# Changing a nanobody against a DUF4404 family protein

The target, a DUF4404 family protein from a Bacteroidota bacterium, or possibly one domain of it: MLDKLTQLEDEVRSCNLPEFQKQELMIHIDNLRTELISSEEHSNPVKNAFNKLRLAVLEFEKDHPTLTKNVNEISTMLSNMGI

The starting binder, a 126-residue nanobody: QVQLQESGGGLVQAGGSLRLSCAASGSILSNSIAGWYRQAPGKEREFVAGITSDGLARYADSVKGRFTISRDNAKNTVYLQMNSLKPEDTAVYYCAVPIRRRGRLYSVYDTYNNYWGQGTQVTVSS

Here is the predicted structure of the unmutated complex.
């Protein structure tokens, strides 16, 4: 999971989005990473953090479909973990 | 008309503090990230800090631990608390909010532009 988030971060850094929009996506990636690293039982906080990331990425789906693809892969991984 | 207005800049000694404010007009902060950029003479404008509508924040590495971004949605205002200031922080500081076109809920921006304030000068003397 954390390796997939790093892959998404790398794609955000390299994509053709303006800097401020990249910072917004990075905020949501950082938030999800923080919730995943927590040692507490926390499926709702992880689900909430992921939903914020998913909604943020959807604003760029038309021009950056690879971002959406990576988010969908993360969704599948979270579902396999029971989240 | 002016959509964003910065204030709070000035001259301060190294180690000092300043608090910048950015007053927004209309609904441009509504459900939107807001942030601060800065530009030193002869340098490109660089990201300083950003904050989502629900309060999640991100900072440039050079200011992390020293600066705090916040927002007051009721006052339509974004703040930057700047502590432990260094001469390297000397710059014009700009407030920014992405320009969003009305349309589909998840459509990409028609342009990748921001509203920008006029800027406020911060000068940190050694």
């Amino acid at each position: 999971m954390l390796d997939k988030l790093t892959q998404l971060e790398d794609e955000v850094r390299s994509c053709n989005l303006p800097e401020f929009q990249k910072q917004e996506l990075m905020i949501h990636i950082d938030n999800l990473r923080t919730e995943l690293i927590s040692s507490e039982e926390h499926s709702n906080p992880v689900k909430n953090a992921f939903n914020k990331l998913r909604l943020a990425v959807l604003e760029f789906e038309k021009d950056h479909p690879t971002l959406t693809k990576n988010v969908n892969e993360i969704s599948t991984m979270l579902s396999n973990m029971g989240i | 008309q002016v959509q964003l207005q910065e204030s709070g800049g000035g001259l301060v000694q190294a180690g000092g503090s300043l608090r910048l404010s950015c007053a927004a007009s209309g609904s441009i902060l509504s459900n939107s990230i807001a942030g601060w950029y800065r530009q030193a003479p002869g340098k490109e404008r660089e990201f300083v800090a950003g904050i989502t509508s629900d309060g999640l924040a991100r900072y440039a590495d050079s200011v992390k631990g020293r600066f705090t971004i916040s927002r007051d949605n009721a006052k339509n205002t974004v703040y930057l608390q700047m502590n432990s200031l260094k001469p390297e922080d000397t710059a014009v500081y700009y407030c920014a909010v992405p320009i969003r076109r009305r349309g589909r809920l998840y459509s990409v921006y028609d342009t990748y532009n921001n509203y920008w304030g006029q800027g406020t000068q911060v000068t940190v003397s050694s």

The site was mostly helical, spanning target residues L17 to N31, K52, and L58 to H64. It mixed hydrophobic side chains, such as F20, I27 and F60, with many charged ones. The nanobody met it with all three CDR loops and part of its framework.

Every structure and binding effect described here was predicted by computer, and none was measured. Each round changed the parent, meaning the highest-ranked nanobody up to that point. Numbering runs sequentially along each chain, without an antibody numbering scheme.

## Round 1: Y112N

Y112N, in CDR3, ranked lower than the starting design. The tyrosine had rested against target L17, P18 and F60, and the variant could not be placed reliably. Small, polar asparagine was probably a poor substitute for a ring on that hydrophobic patch.

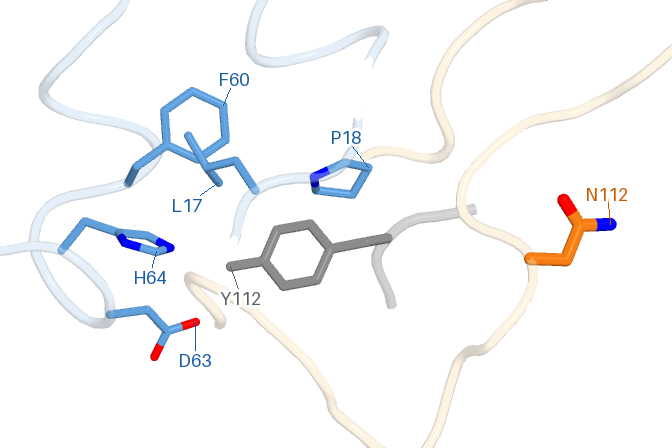
Y112N, laid onto the parent's pose near target L17, P18 and F60, with the old side chain gray, the new one orange and target residues blue. Here and below, any dashes link polar atoms that lie close in one sampled model; the description keeps to bonds found in a majority of the models.

## Round 2: L56I

Predicted affinity fell sharply with L56I in CDR2. Leucine had lain against target I27 and N31, whereas isoleucine left the binding mode uncertain. The two are equally large and similarly hydrophobic, which suggests that the position of the branch mattered.

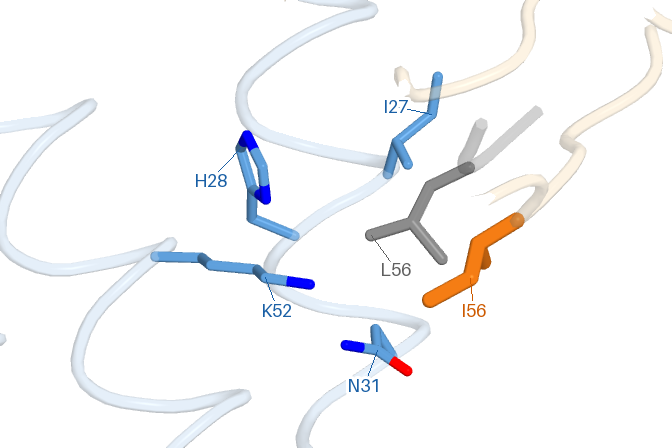
L56I beside target I27, H28, N31 and K52.

## Round 3: L105T

L105T, in CDR3, ranked higher and was carried forward. Leucine had made no consistent contact, and threonine only grazed target E59. A more polar residue may have suited this acidic neighborhood, but so faint a contact explained little.

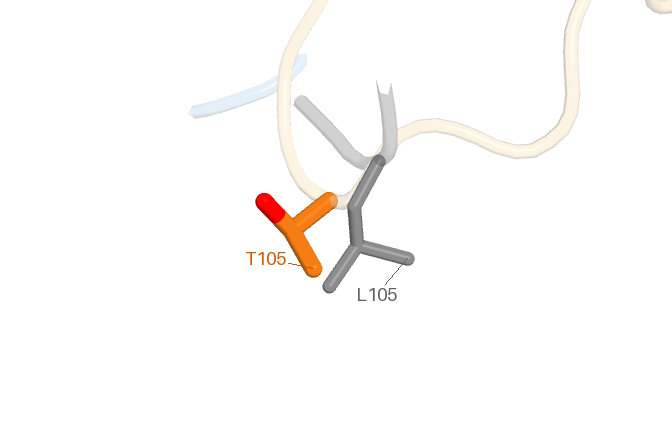
L105T, with no target residue near enough to be drawn.

## Round 4: R58A

R58A, in CDR2, was expected to reduce affinity greatly. Although close to the target's like-charged R13, the arginine had formed a salt bridge with target D30, hydrogen-bonded to Q23 and leaned on M26 and I27. Alanine could offer neither its reach nor its charge, and no dependable complex emerged.

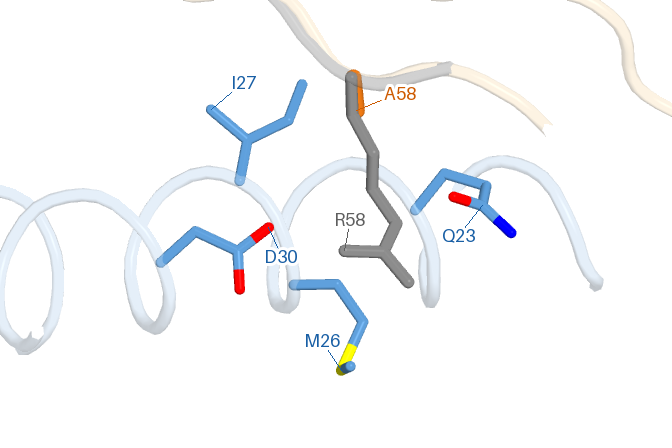
R58A on the parent's pose, with target Q23, M26, I27 and D30.

## Round 5: A96M

A96M, at the base of CDR3, was far inferior by the score. Alanine had lightly touched target F20, and methionine yielded no trustworthy model. Its long, flexible chain may have fitted awkwardly beside the ring.

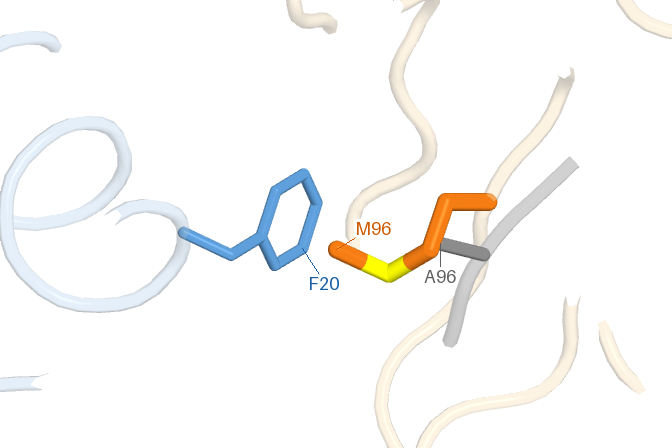
A96M next to target F20.

## Round 6: G35A

With G35A in CDR1, predicted affinity was lower. The added methyl turned a marginal contact with target F20 into real packing, and binder N114 also settled against that ring. These gains did not explain the decline, a reminder that extra contact need not improve a design.

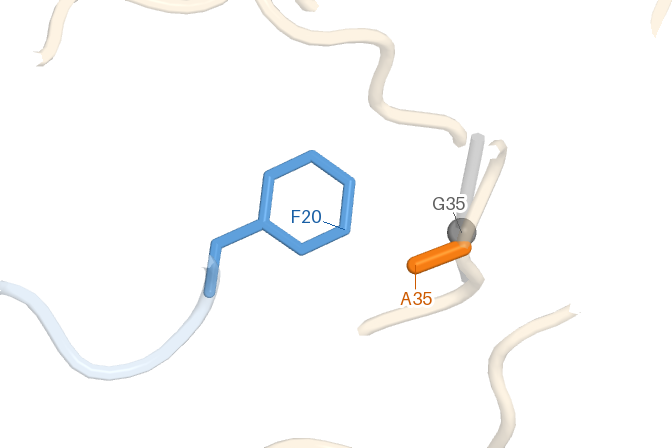
G35A next to target F20.

## Round 7: N114F

N114F, in CDR3, ranked much lower. Asparagine had skimmed target F20 and Q21, but the variant's placement was unreliable. A bulky ring may have crowded this spot, and it could not hydrogen-bond as an amide can.

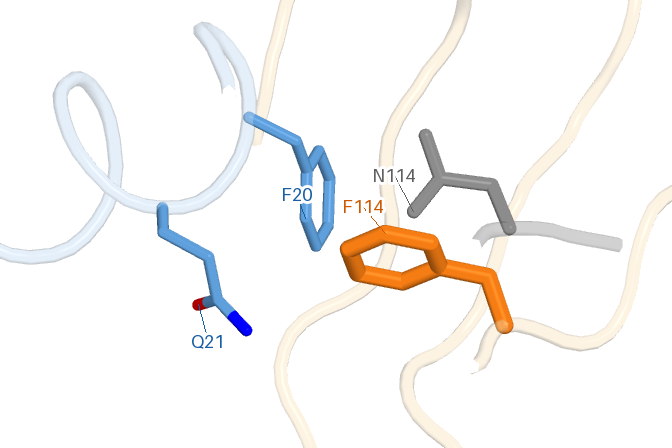
N114F beside target F20 and Q21.

## Round 8: A34S, S107T and Y109S

Combining A34S in CDR1 with S107T and Y109S in CDR3 lowered predicted affinity steeply. Binder A34 had just reached target F20, binder Y109 had brushed target D63, and binder S107 had lacked a regular partner. With no credible complex to inspect, the loss could not be assigned to one change.

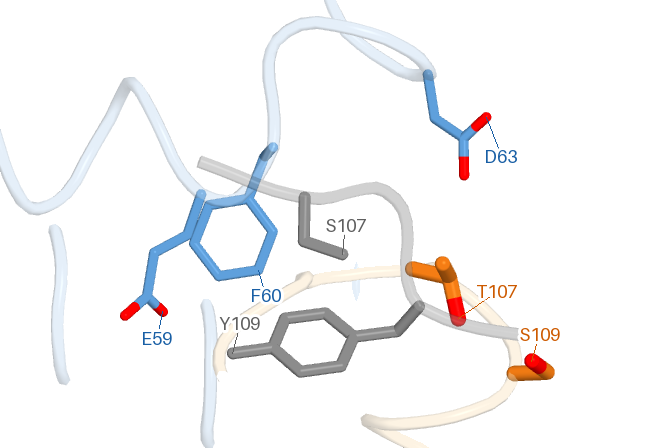
Y109S and S107T on the parent's pose, near target E59, F60 and D63.

## Round 9: R58K

R58K was expected to reduce affinity markedly. Lysine kept the positive charge, yet the binding mode became uncertain. Arginine's longer reach and flat guanidinium group were probably needed to engage target D30 and Q23 together while covering M26 and I27.

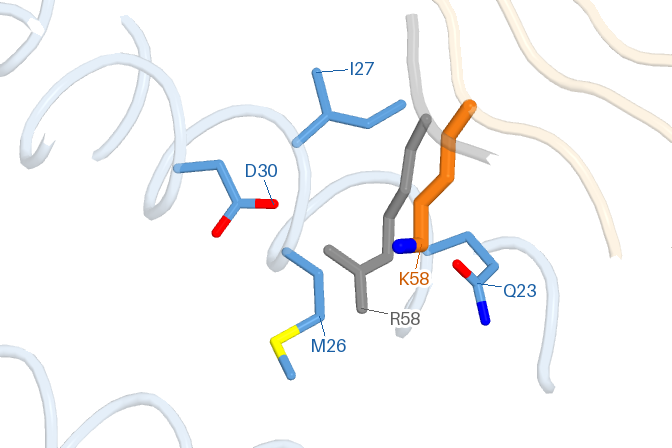
R58K among target Q23, M26, I27 and D30.

## Round 10: A96I

Predicted affinity rose with A96I, which entered the parent. Isoleucine pressed against target F20 where alanine had hardly reached, and binder Y112 gained contact with target H64. Given methionine's result, shape seemed decisive: a compact, branched side chain could apparently fill space that a longer one fitted poorly.

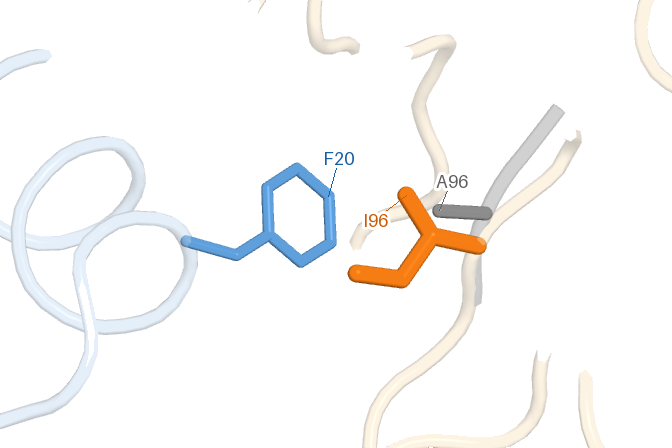
A96I next to target F20.

## Round 11: S107R, V108I and D110N

Together, the CDR3 changes S107R, V108I and D110N were superior by the score, and all three were kept. Binder N110 formed a backbone-to-backbone hydrogen bond with target E59 and nestled against F60, where aspartate had held no lasting contact. Binder R107 newly grazed target L58, E61 and K62, while position 108 lost its faint touch on target D63. Making the loop less negative plausibly suited this acidic stretch, although no change was tested alone.

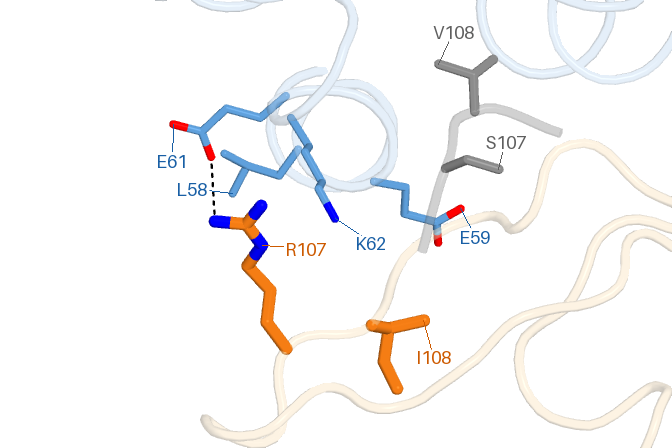
S107R and V108I near target L58, E59, E61 and K62, with the old binder laid onto the new pose.

## Round 12: A34S

On its own, A34S ranked far lower. Serine touched target F20 as lightly as alanine had, but binder Y112 lost its hold on target L17, P18 and F60. The hydroxyl may have disturbed the nanobody's internal packing and shifted CDR3. It might also have contributed in round 8, though that parent differed.

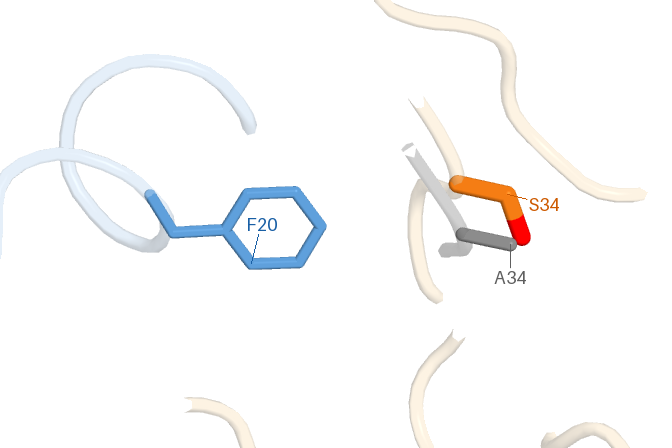
A34S next to target F20.

## Round 13: I108A, N110V and N113K

Predicted affinity was much lower with I108A, N110V and N113K in CDR3. Binder V110 kept the backbone bond to target E59 but lost F60. Binder A108 gained a glancing contact with target K62, and position 113 lost one with target Q21.

Elsewhere, binder Y109 met target D63 and binder Y112 hydrogen-bonded to target E59. However, Y112 left target L17 and P18, and binder Y37 lost its bond to the backbone of target F20. Those losses probably outweighed the gains, whichever change caused them.

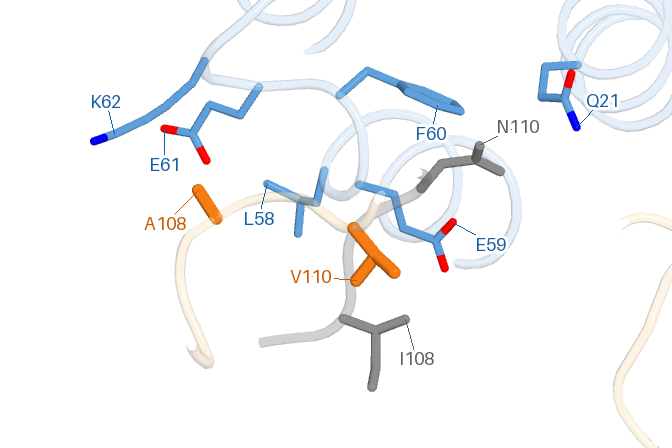
N110V and I108A near target Q21 and L58 through K62.

## Round 14: Y109R

Y109R, in CDR3, left predicted affinity essentially unchanged, so the parent was retained. Tyrosine had skimmed target E59, and arginine added only light contacts with E61 and K62. Meanwhile, binder R100 lost its salt bridge to target E24, perhaps offsetting any benefit from the added charge.

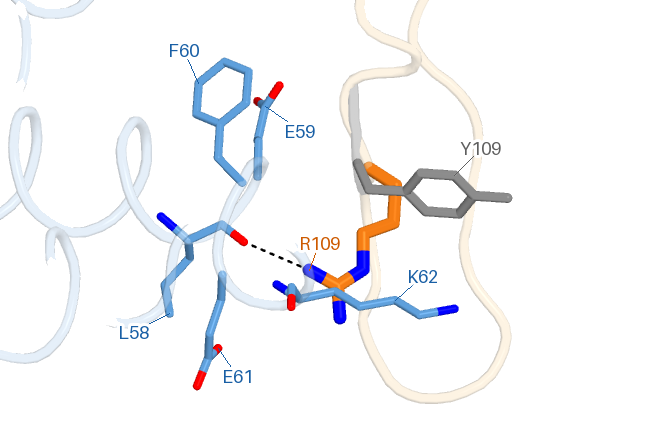
Y109R alongside target L58 through K62.

## Round 15: T52W, R58H and V97S

T52W and R58H in CDR2, with V97S in CDR3, were greatly inferior by the score. Binder T52 had sat against target I27, binder V97 had grazed target F20, and binder R58 had bridged to target D30. No reliable arrangement replaced these contacts. Losing arginine could have sufficed, judging by earlier rounds, but tryptophan's bulk or serine's polarity may also have mattered.

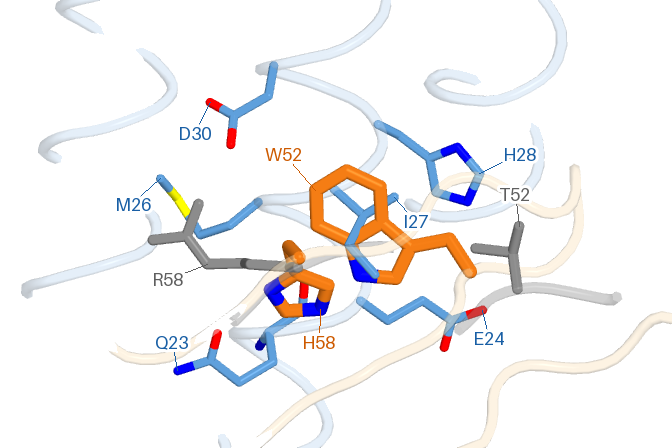
R58H and T52W on the parent's pose, near target Q23, I27 and D30.

## Round 16: R58K

Repeated in the updated parent, R58K again ranked far lower. Once more, the model could not settle the nanobody's position. The intervening CDR3 changes evidently did not compensate for losing arginine's interactions with target Q23 and D30.

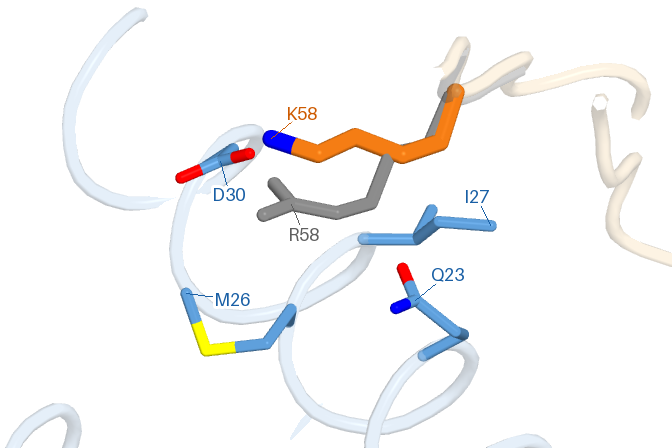
R58K on the parent's pose, with target Q23, M26, I27 and D30.

## Round 17: L56T

L56T was expected to reduce affinity substantially. Leucine's contacts with target I27 and N31 gave way to an uncertain complex. Threonine, like isoleucine, branches next to the backbone, so both results pointed to a preference for leucine's shape.

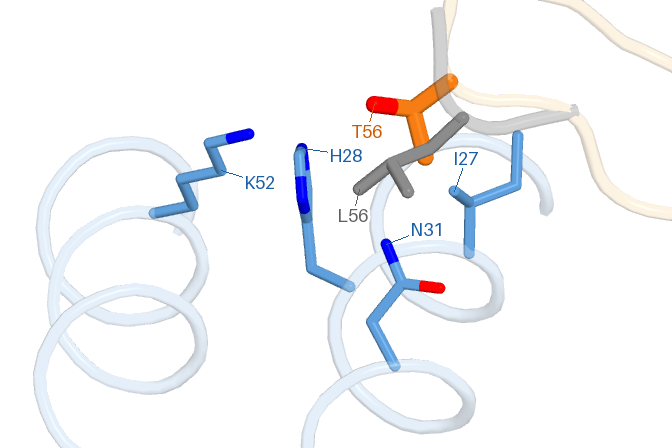
L56T beside target I27, H28, N31 and K52.

## Round 18: R58Y

Predicted affinity dropped heavily with R58Y, and the variant's placement was doubtful. Tyrosine could in principle cover target M26 and I27 and donate a hydrogen bond, but it could not form the salt bridge to D30. Together with lysine's result, this suggested that both charge and geometry counted.

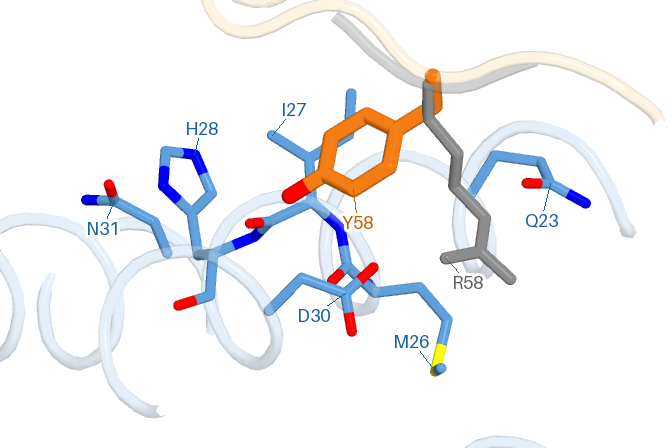
R58Y on the parent's pose, near target Q23, M26, I27 and D30.

## Round 19: G35Y, L56N and Y112K

G35Y, L56N and Y112K, one in each CDR, ranked far lower and gave no convincing complex. The first put a large ring where glycine had grazed target F20, and the second removed leucine from target I27 and N31. The third took away a tyrosine that had covered target L17, P18, F60 and D63 and hydrogen-bonded to D63. Each position had already proved sensitive, so none could be singled out.

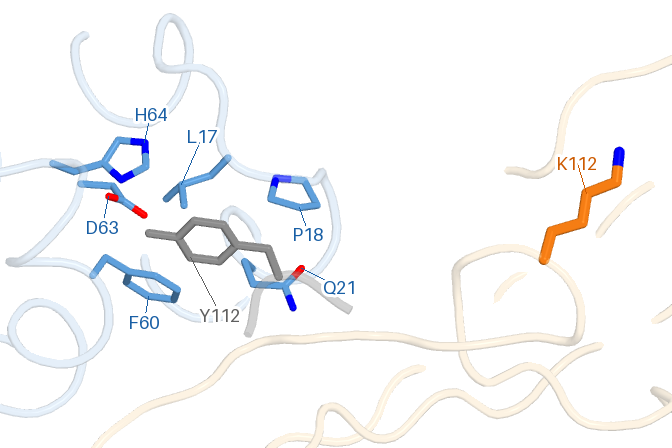
Y112K on the parent's pose, near target L17, P18, F60 and D63.

## The resulting design

The best design came from round 11 and carried A96I, L105T, S107R, V108I and D110N. It ranked far higher than the start, with a confidently modelled interface.

Its sequence: QVQLQESGGGLVQAGGSLRLSCAASGSILSNSIAGWYRQAPGKEREFVAGITSDGLARYADSVKGRFTISRDNAKNTVYLQMNSLKPEDTAVYYCIVPIRRRGRTYRIYNTYNNYWGQGTQVTVSS

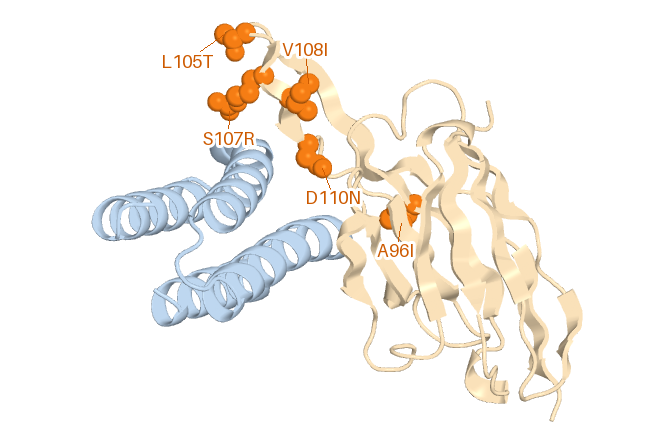
The whole final complex, with the target pale blue, the binder pale orange and side chains that differ from the start as orange spheres.

## What the predictions favored

The predictions favored a close-fitting hydrophobic cradle for target F20, built from binder I33, Y37, F47, I96 and P98, with Y37 also hydrogen-bonding to target E19 and the F20 backbone. Branched isoleucine suited binder position 96, while nearby A34, G35 and N114 were best left alone, the last hydrogen-bonding to target Q21.

Around target I27, they favored binder T52, leucine at 56 and arginine at 58, which linked target Q23 and D30. Binder D54 paired with target K52, and binder R100 with target E24 and E59. Tyrosine at binder 112 covered target L17, P18 and F60. A less acidic CDR3 also fared well, with binder N110 against target E59 and F60, although one further arginine at 109 added nothing.

The changes to avoid were methionine at 96, serine at 34, enlargement at 35 or 114, and any tested replacement of binder L56, R58 or Y112. Even conservative swaps at 56 and 58 carried a large predicted cost.